A methionine on a loop of the target, a YceI family protein from Psychroflexus, lay against side chains from two helices of a 63-residue minibinder. Around it, the site offered other hydrophobic loop residues and an arginine-bearing helix.

Target sequence: MRIVYVLLVSLLSAFPNHDDVNDKIEVRIKEGSHLYIKGTSNVNTFTCNYIKPIKPQRFTLFYEDYKNGWLLNDADLFLESASFDCGGRRINKDFEELIQTSEFPTIHIEVKEIKALESCLQAIIQITIAGKTKHLPVQVALGDHDEKIYTSVLQLNINDFNLETPTKMMGLIKVHEEISIHVHLRLGLSV

Starting binder sequence: MTEEEIDELAEKVADYYVEKGGNGENKEKVKETAEKIKKDPELFQEAKDFFKELIEMYLAENQ

Co-folded model of the target and the binder:
Amino acid sequence: MRIVYVLLVSLLSAFPNHDDVNDKIEVRIKEGSHLYIKGTSNVNTFTCNYIKPIKPQRFTLFYEDYKNGWLLNDADLFLESASFDCGGRRINKDFEELIQTSEFPTIHIEVKEIKALESCLQAIIQITIAGKTKHLPVQVALGDHDEKIYTSVLQLNINDFNLETPTKMMGLIKVHEEISIHVHLRLGLSV
Amino acid sequence: MTEEEIDELAEKVADYYVEKGGNGENKEKVKETAEKIKKDPELFQEAKDFFKELIEMYLAENQ
């Protein structure tokens, strides 16, 4: 409840319907943003950290009254698919083969829309992995109010991208299809 | 841990897992797979290398 209120106050302070003059918000992705991918197998959990800085960039939110939300143009995050470190050479190779990093050097995340729901914010995103694009809604939370860090968890099944998890040791080790991408963005908001 | 100690632990873990456990869902199928791994030195070496990396990752996190 308080987290949702703070998110709404922070985003809605741009005054979308009470200012006849200005229905847009500028957003900056600032240094200190990061992300990682989590997965599991029947014997371990693993975390693949994105080891490159997320470059500062700017984009604009446009309020749409009939949608009760904001549309975004060019709110893109481009990740080097080969720039994840899962903590070991063999697991790194497995990850690179899983998402086909040599053929598909970029993972692309685009935010299309942000909606203010009753108790939360929801982003509608597109994510492209290995040349396949999926749309999904994700919840946006304020993870650190003082640092303006917004967090989201993208729950994915790699089968939706026509990818298959590796089997290890002739099937004794099974890597699960469910993965999550944990996104931590440090944002600056202005009108 | 020394490199030799890590190698010995990885061998013991691989042997234990292949012999005793696997993922356990179809026990007859798991036993057949385990027997194939135990009899093939290349397959057993792959299992050992897999667990060696897991051990090394654990040690790096908990130093």

That methionine was the target's Met169. Every structure and binding effect described here was computed, and none was measured. Each mutant was made from, and compared with, the best design so far, called the template.

The first mutant, E53K, reversed a charge on binder helix 3, where Glu53 rested against the target's Gly88 and Arg90 and hydrogen-bonded to the backbone of Arg89, Arg90 and Ile91. Predicted binding was diminished, and the mutant could not be placed reliably. Backbone NH groups at the start of a helix welcome a carboxylate, a role lysine presumably could not fill.

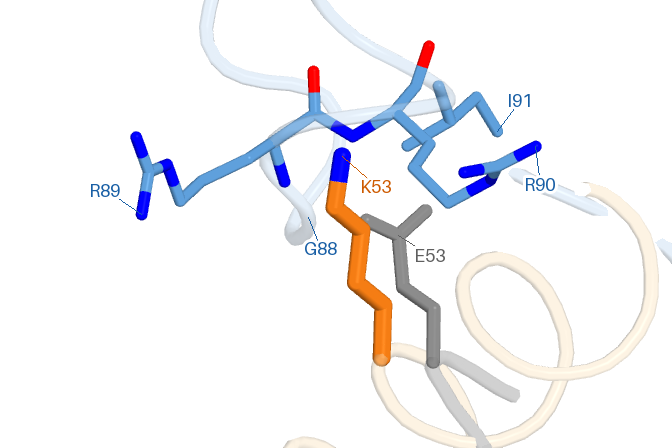
E53K laid onto the template's pose, with the old side chain gray, the new one orange, and target Gly88, Arg89, Arg90 and Ile91 blue. Here and below, any dashes link polar atoms that lie close in one sampled model; a bond that most other predictions lack is treated as absent in the text.

E53Y exchanged the same backbone-binding glutamate for an aromatic residue. The mutation compromised predicted affinity and left the pose uncertain. Since neither tyrosine nor lysine could stand in, the carboxylate itself probably mattered.

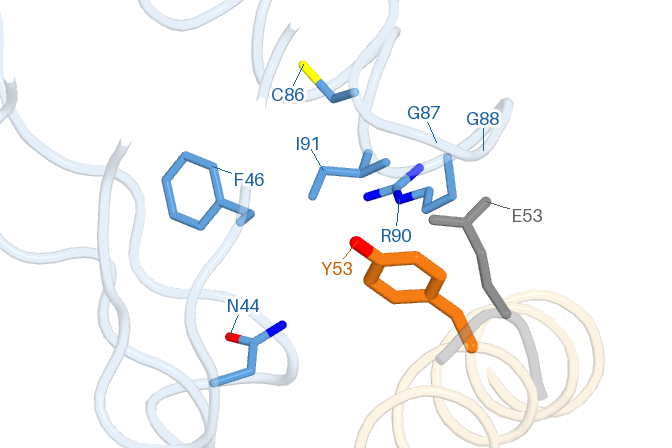
E53Y with nearby target residues, including Gly88, Arg90 and Ile91.

F51R put a charge on helix 3 in place of Phe51, which leaned on the target's Met169. Our model suggested that it hindered recognition. No dependable arrangement emerged, plausibly because a charged group is a poor partner for a nonpolar methionine.

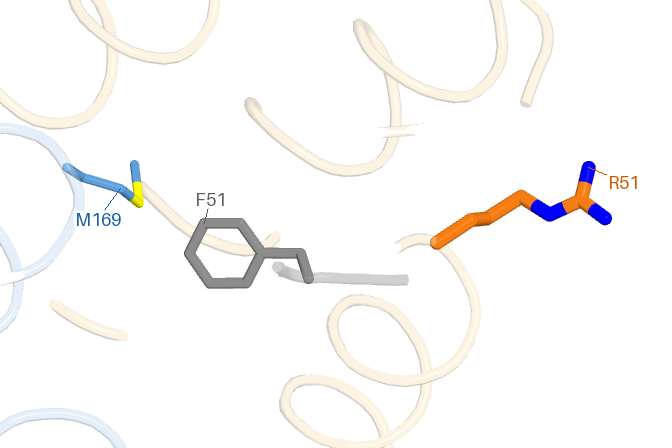
F51R laid onto the template's pose, beside target Met169.

N23S shortened a binder loop residue that touched the target's Asn42. Modelled against the target, the mutant showed essentially no change in affinity. Ser23 made no lasting contact, while the binder's Glu46 gained a salt bridge to target Arg90. The loop contact seemed dispensable, and the template stayed as it was.

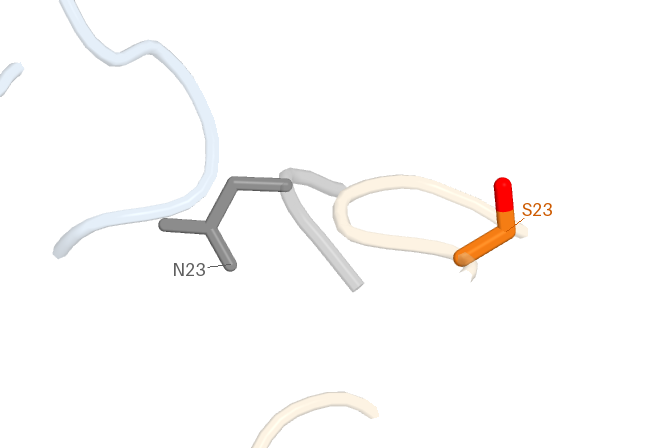
N23S, with the old binder laid onto the new pose and no target residue close enough to draw.

V30D was examined next, placing an acid on helix 2 where Val30 met the target's Leu172. Predicted binding was enhanced. Asp30 still touched Leu172, and elsewhere binder Glu46 paired with target Arg90 and binder Phe50 reached target Lys168. A negative charge may have suited this lysine-bearing target loop, although Asp30 showed no salt bridge in this structure. V30D entered the template.

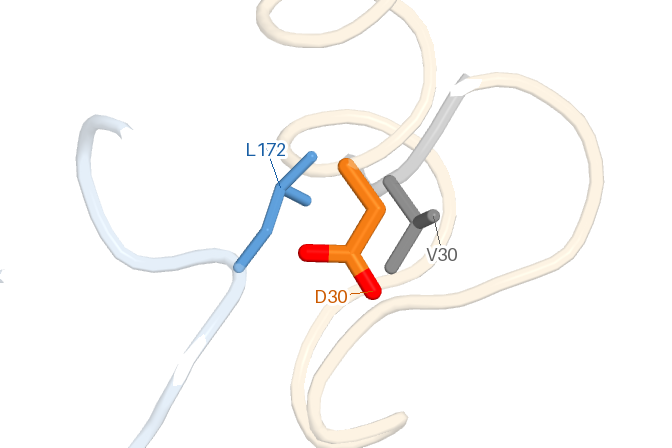
V30D beside target Leu172.

D49T removed an acid from helix 3 that lay against the target's Arg90 and had formed a salt bridge with it in the starting design. The mutation severely compromised computed affinity, and no trustworthy pose was found. Threonine is neutral and less suited to helices than many residues, and the loss of charge beside the arginine was a likely cause.

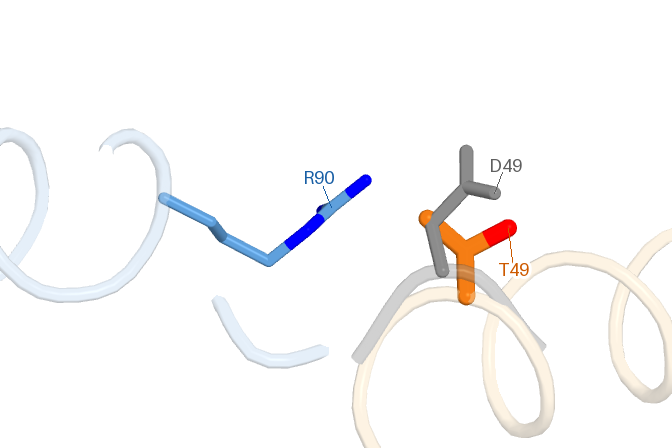
D49T beside target Arg90.

One helical turn away, E46Y replaced the binder glutamate that formed a salt bridge with target Arg90. Our model suggested that it greatly hindered recognition, leaving the binder's placement unresolved. Lost charge pairing, added bulk or both could have been responsible.

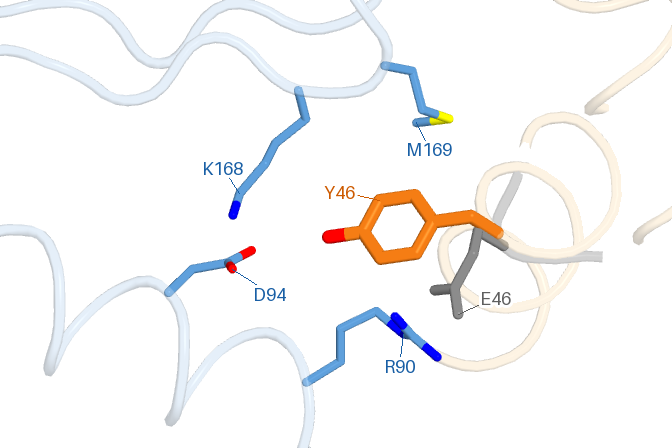
E46Y with target Arg90, Asp94, Lys168 and Met169.

Y17F took the hydroxyl off Tyr17 in helix 1. This tyrosine hydrogen-bonded to the target's Asn42 and Leu172 backbone, and nestled among Val43, Met169, Leu172 and Ile173. The mutant showed a predicted gain in affinity. Phe17 kept the packing without those hydrogen bonds. Binder Asp30 gained a salt bridge to target Lys174 and binder Phe50 met Met169, while binder Asn23 lost a hydrogen bond to the backbone of target Gly171. In such nonpolar surroundings, the hydroxyl's bonds may not have repaid the cost of shedding water. Y17F was carried forward alongside V30D.

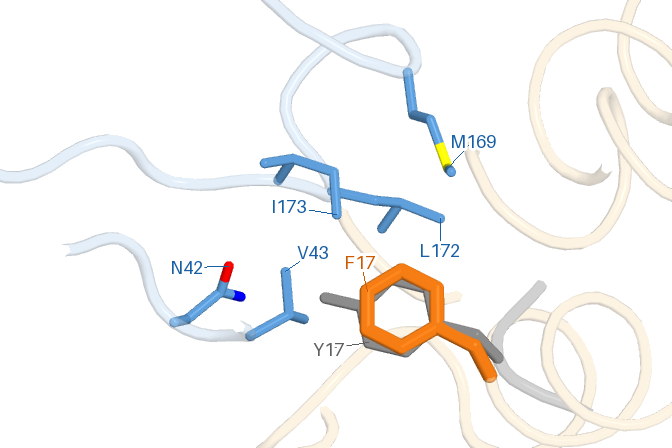
Y17F among target Asn42, Val43, Met169, Leu172 and Ile173.

A47Y introduced a large ring on helix 3 where little Ala47 touched the target's Met169. Modelled binding was sharply diminished. Tyr47 reached target Met169, Leu172 and Ile173, but the binder's Phe17 lost those very partners. Despite further new contacts elsewhere, the tyrosine appeared to displace a better-placed ring, a reminder that added contacts can come at a neighbour's expense.

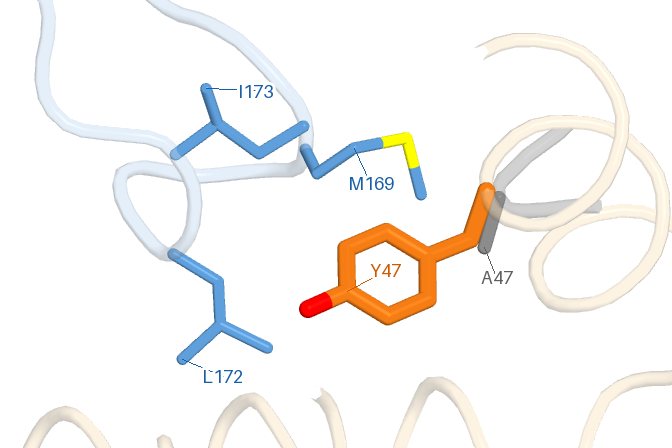
A47Y with target Met169, Leu172 and Ile173.

F50I trimmed a helix 3 residue that contacted the target's Val43, Lys168, Met169 and Ile173. The mutation boosted predicted affinity. Ile50 only grazed target Arg90, Lys168, Met169 and Ile173, while binder Leu43 gained contact with target Met170 and binder Asp49 stopped packing against Arg90. These contacts did not readily explain the gain, though a smaller side chain may have let the target loop settle differently. F50I joined the template.

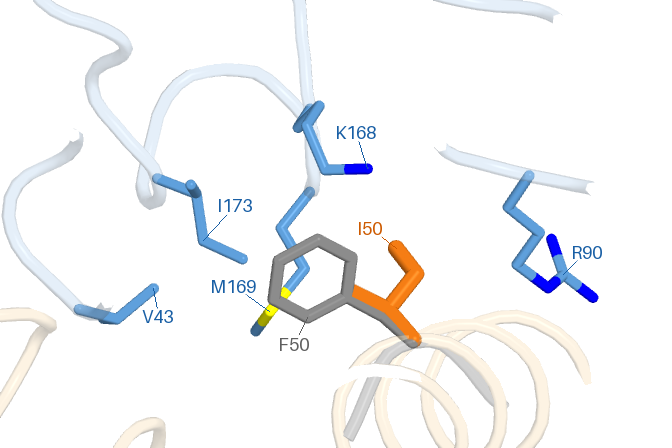
F50I with target Val43, Arg90, Lys168, Met169 and Ile173.

E3D shortened an acid in helix 1 that had no persistent contact with the target. Our model suggested that it did not appreciably affect recognition. Asp3 was equally uninvolved, as expected for a conservative change outside the interface, and it was not kept.

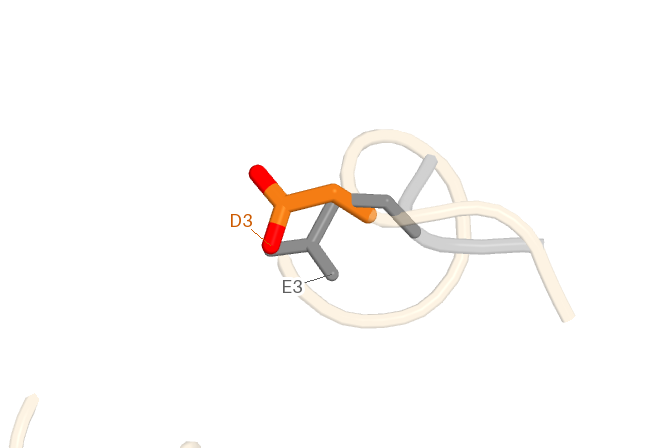
E3D, with no target residue close enough to draw.

F51L put a smaller hydrophobic residue in place of Phe51, which by now touched the target's Val43 as well as Met169. The computed result was a loss in affinity. Leu51 held only Met169, and binder Leu54 parted from target Asn44, although binder Lys36 reached target Met170. Leucine was apparently too small to span the same surface.

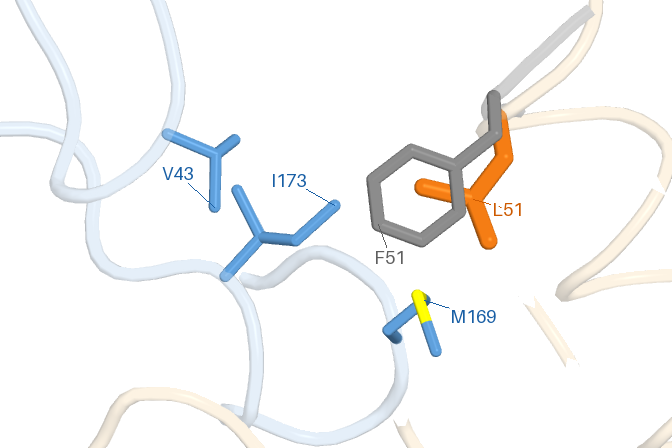
F51L with target Val43, Met169 and Ile173.

N23G removed the binder loop side chain that rested on the target's Asn42 and hydrogen-bonded to its backbone. Predicted binding was largely unaffected. Gly23 merely brushed target Asn42 and Leu172, and binder Leu54 lost touch with target Asn44. As with serine, the result implied that this position contributed little, and the template kept Asn23.

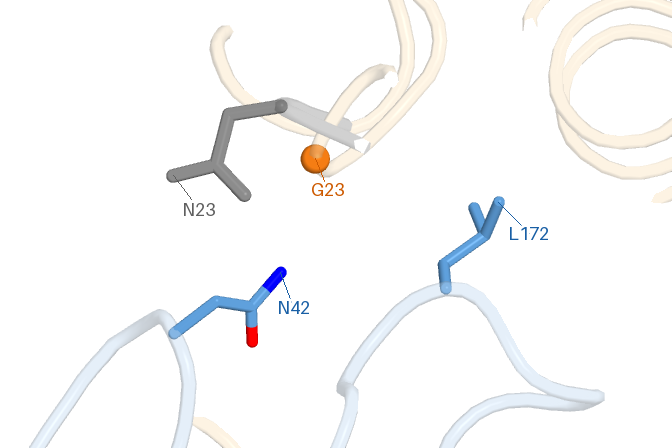
N23G with target Asn42 and Leu172.

D30K reversed the charge of Asp30, which touched the target's Leu172 and paired with its Lys174. The mutation badly compromised modelled affinity. Lys30 retained the Leu172 contact and binder Ile50 met target Lys168, but the salt bridge was gone. An attraction to Lys174 had probably become a repulsion.

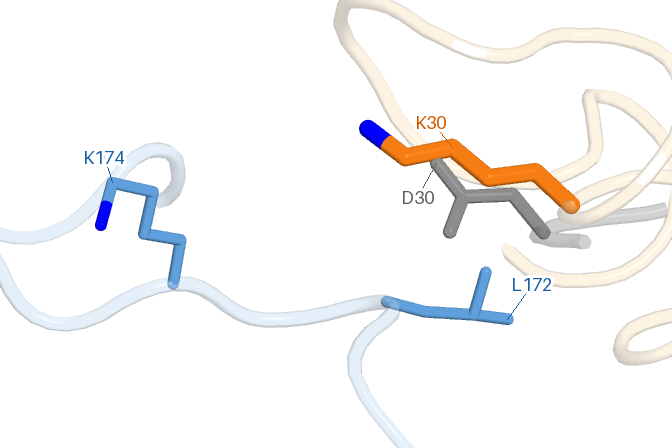
D30K with target Leu172 and Lys174.

A47I set a branched hydrophobic side chain where Ala47 lay against the target's Met169. Our model suggested that it strongly hindered recognition, and it yielded no reliable complex. Together with the tyrosine mutant, this pointed to a space too tight for much more than a methyl group.

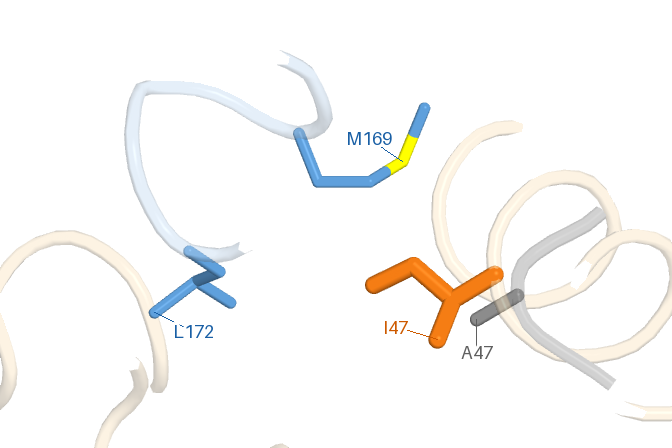
A47I with target Met169 and Leu172.

F51W enlarged the binder ring that contacted the target's Val43 and Met169. The mutant showed a large predicted loss in affinity. Trp51 kept Met169 but traded Val43 for target Leu172. The binder's Asp30 also lost its salt bridge to target Lys174, and its Leu54 left target Asn44. The bigger ring seemed to push the interface out of alignment.

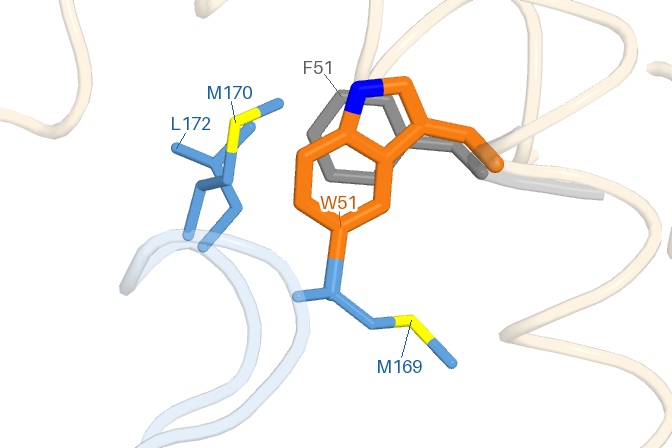
F51W, with the old binder laid onto the new pose, near target Met169, Met170 and Leu172.

D30V restored the starting valine in place of the aspartate that engaged the target's Leu172 and Lys174. Computed binding was greatly diminished. Val30 still touched Leu172 but could form no salt bridge, and new contacts from binder Ile50 to target Lys168 and binder Phe51 to target Ile173 did not compensate. Aspartate, lysine and valine all reached Leu172, so negative charge was the likely distinction.

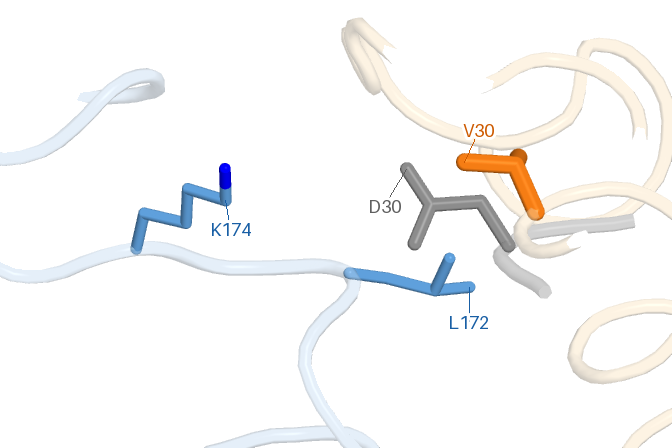
D30V with target Leu172 and Lys174.

T33I made a helix 2 residue more hydrophobic where it met the target's Met170 and Leu172. The mutation left predicted affinity about the same. Ile33 had the same partners, suggesting that threonine already supplied the useful packing, and the change was not adopted.

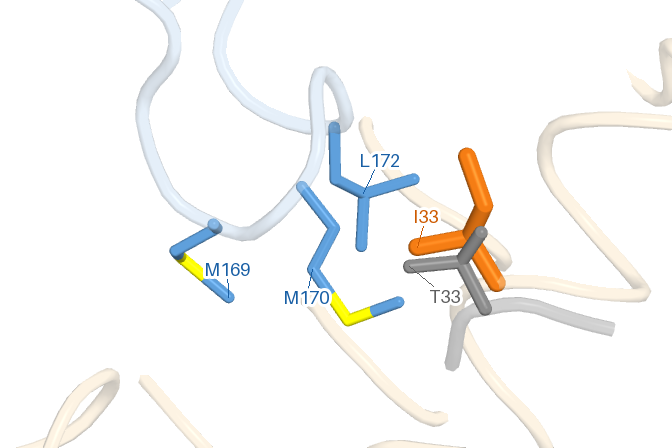
T33I with target Met169, Met170 and Leu172.

The best design overall carried Y17F, V30D and F50I. It ranked far above the starting binder in predicted binding, and its interface was modelled with confidence.

Final binder sequence: MTEEEIDELAEKVADYFVEKGGNGENKEKDKETAEKIKKDPELFQEAKDIFKELIEMYLAENQ

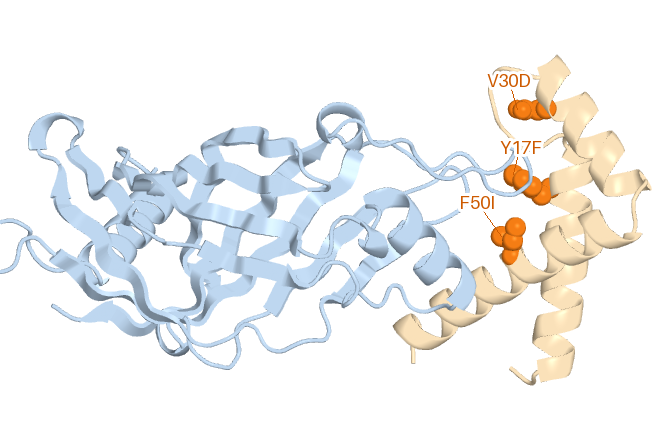
The final complex, with the target pale blue, the binder pale orange and the side chains that differ from the start as orange spheres.

Against this target, the predictions favored a closely fitted hydrophobic centre flanked by acids. Facing the target's Val43, Met169, Leu172 and Ile173, the binder did best with phenylalanine rather than tyrosine at 17, a small alanine at 47, and phenylalanine at 51, where smaller, larger and charged replacements all fell short. At binder position 50, a lightly engaged isoleucine was preferred to phenylalanine. Among the binder's acids, Asp30 paired with target Lys174, Glu46 and Asp49 paired with target Arg90, and Glu53 held the target backbone from Arg89 to Ile91.

Binder positions 3, 23 and 33 tolerated the changes tried, while Ile37, Leu43, Leu54 and Met57 made contacts whose importance went untested. The predictions argued against removing or reversing the interface acids, and against adding bulk at 47 or 51, where a larger side chain could find new partners and still lower predicted affinity.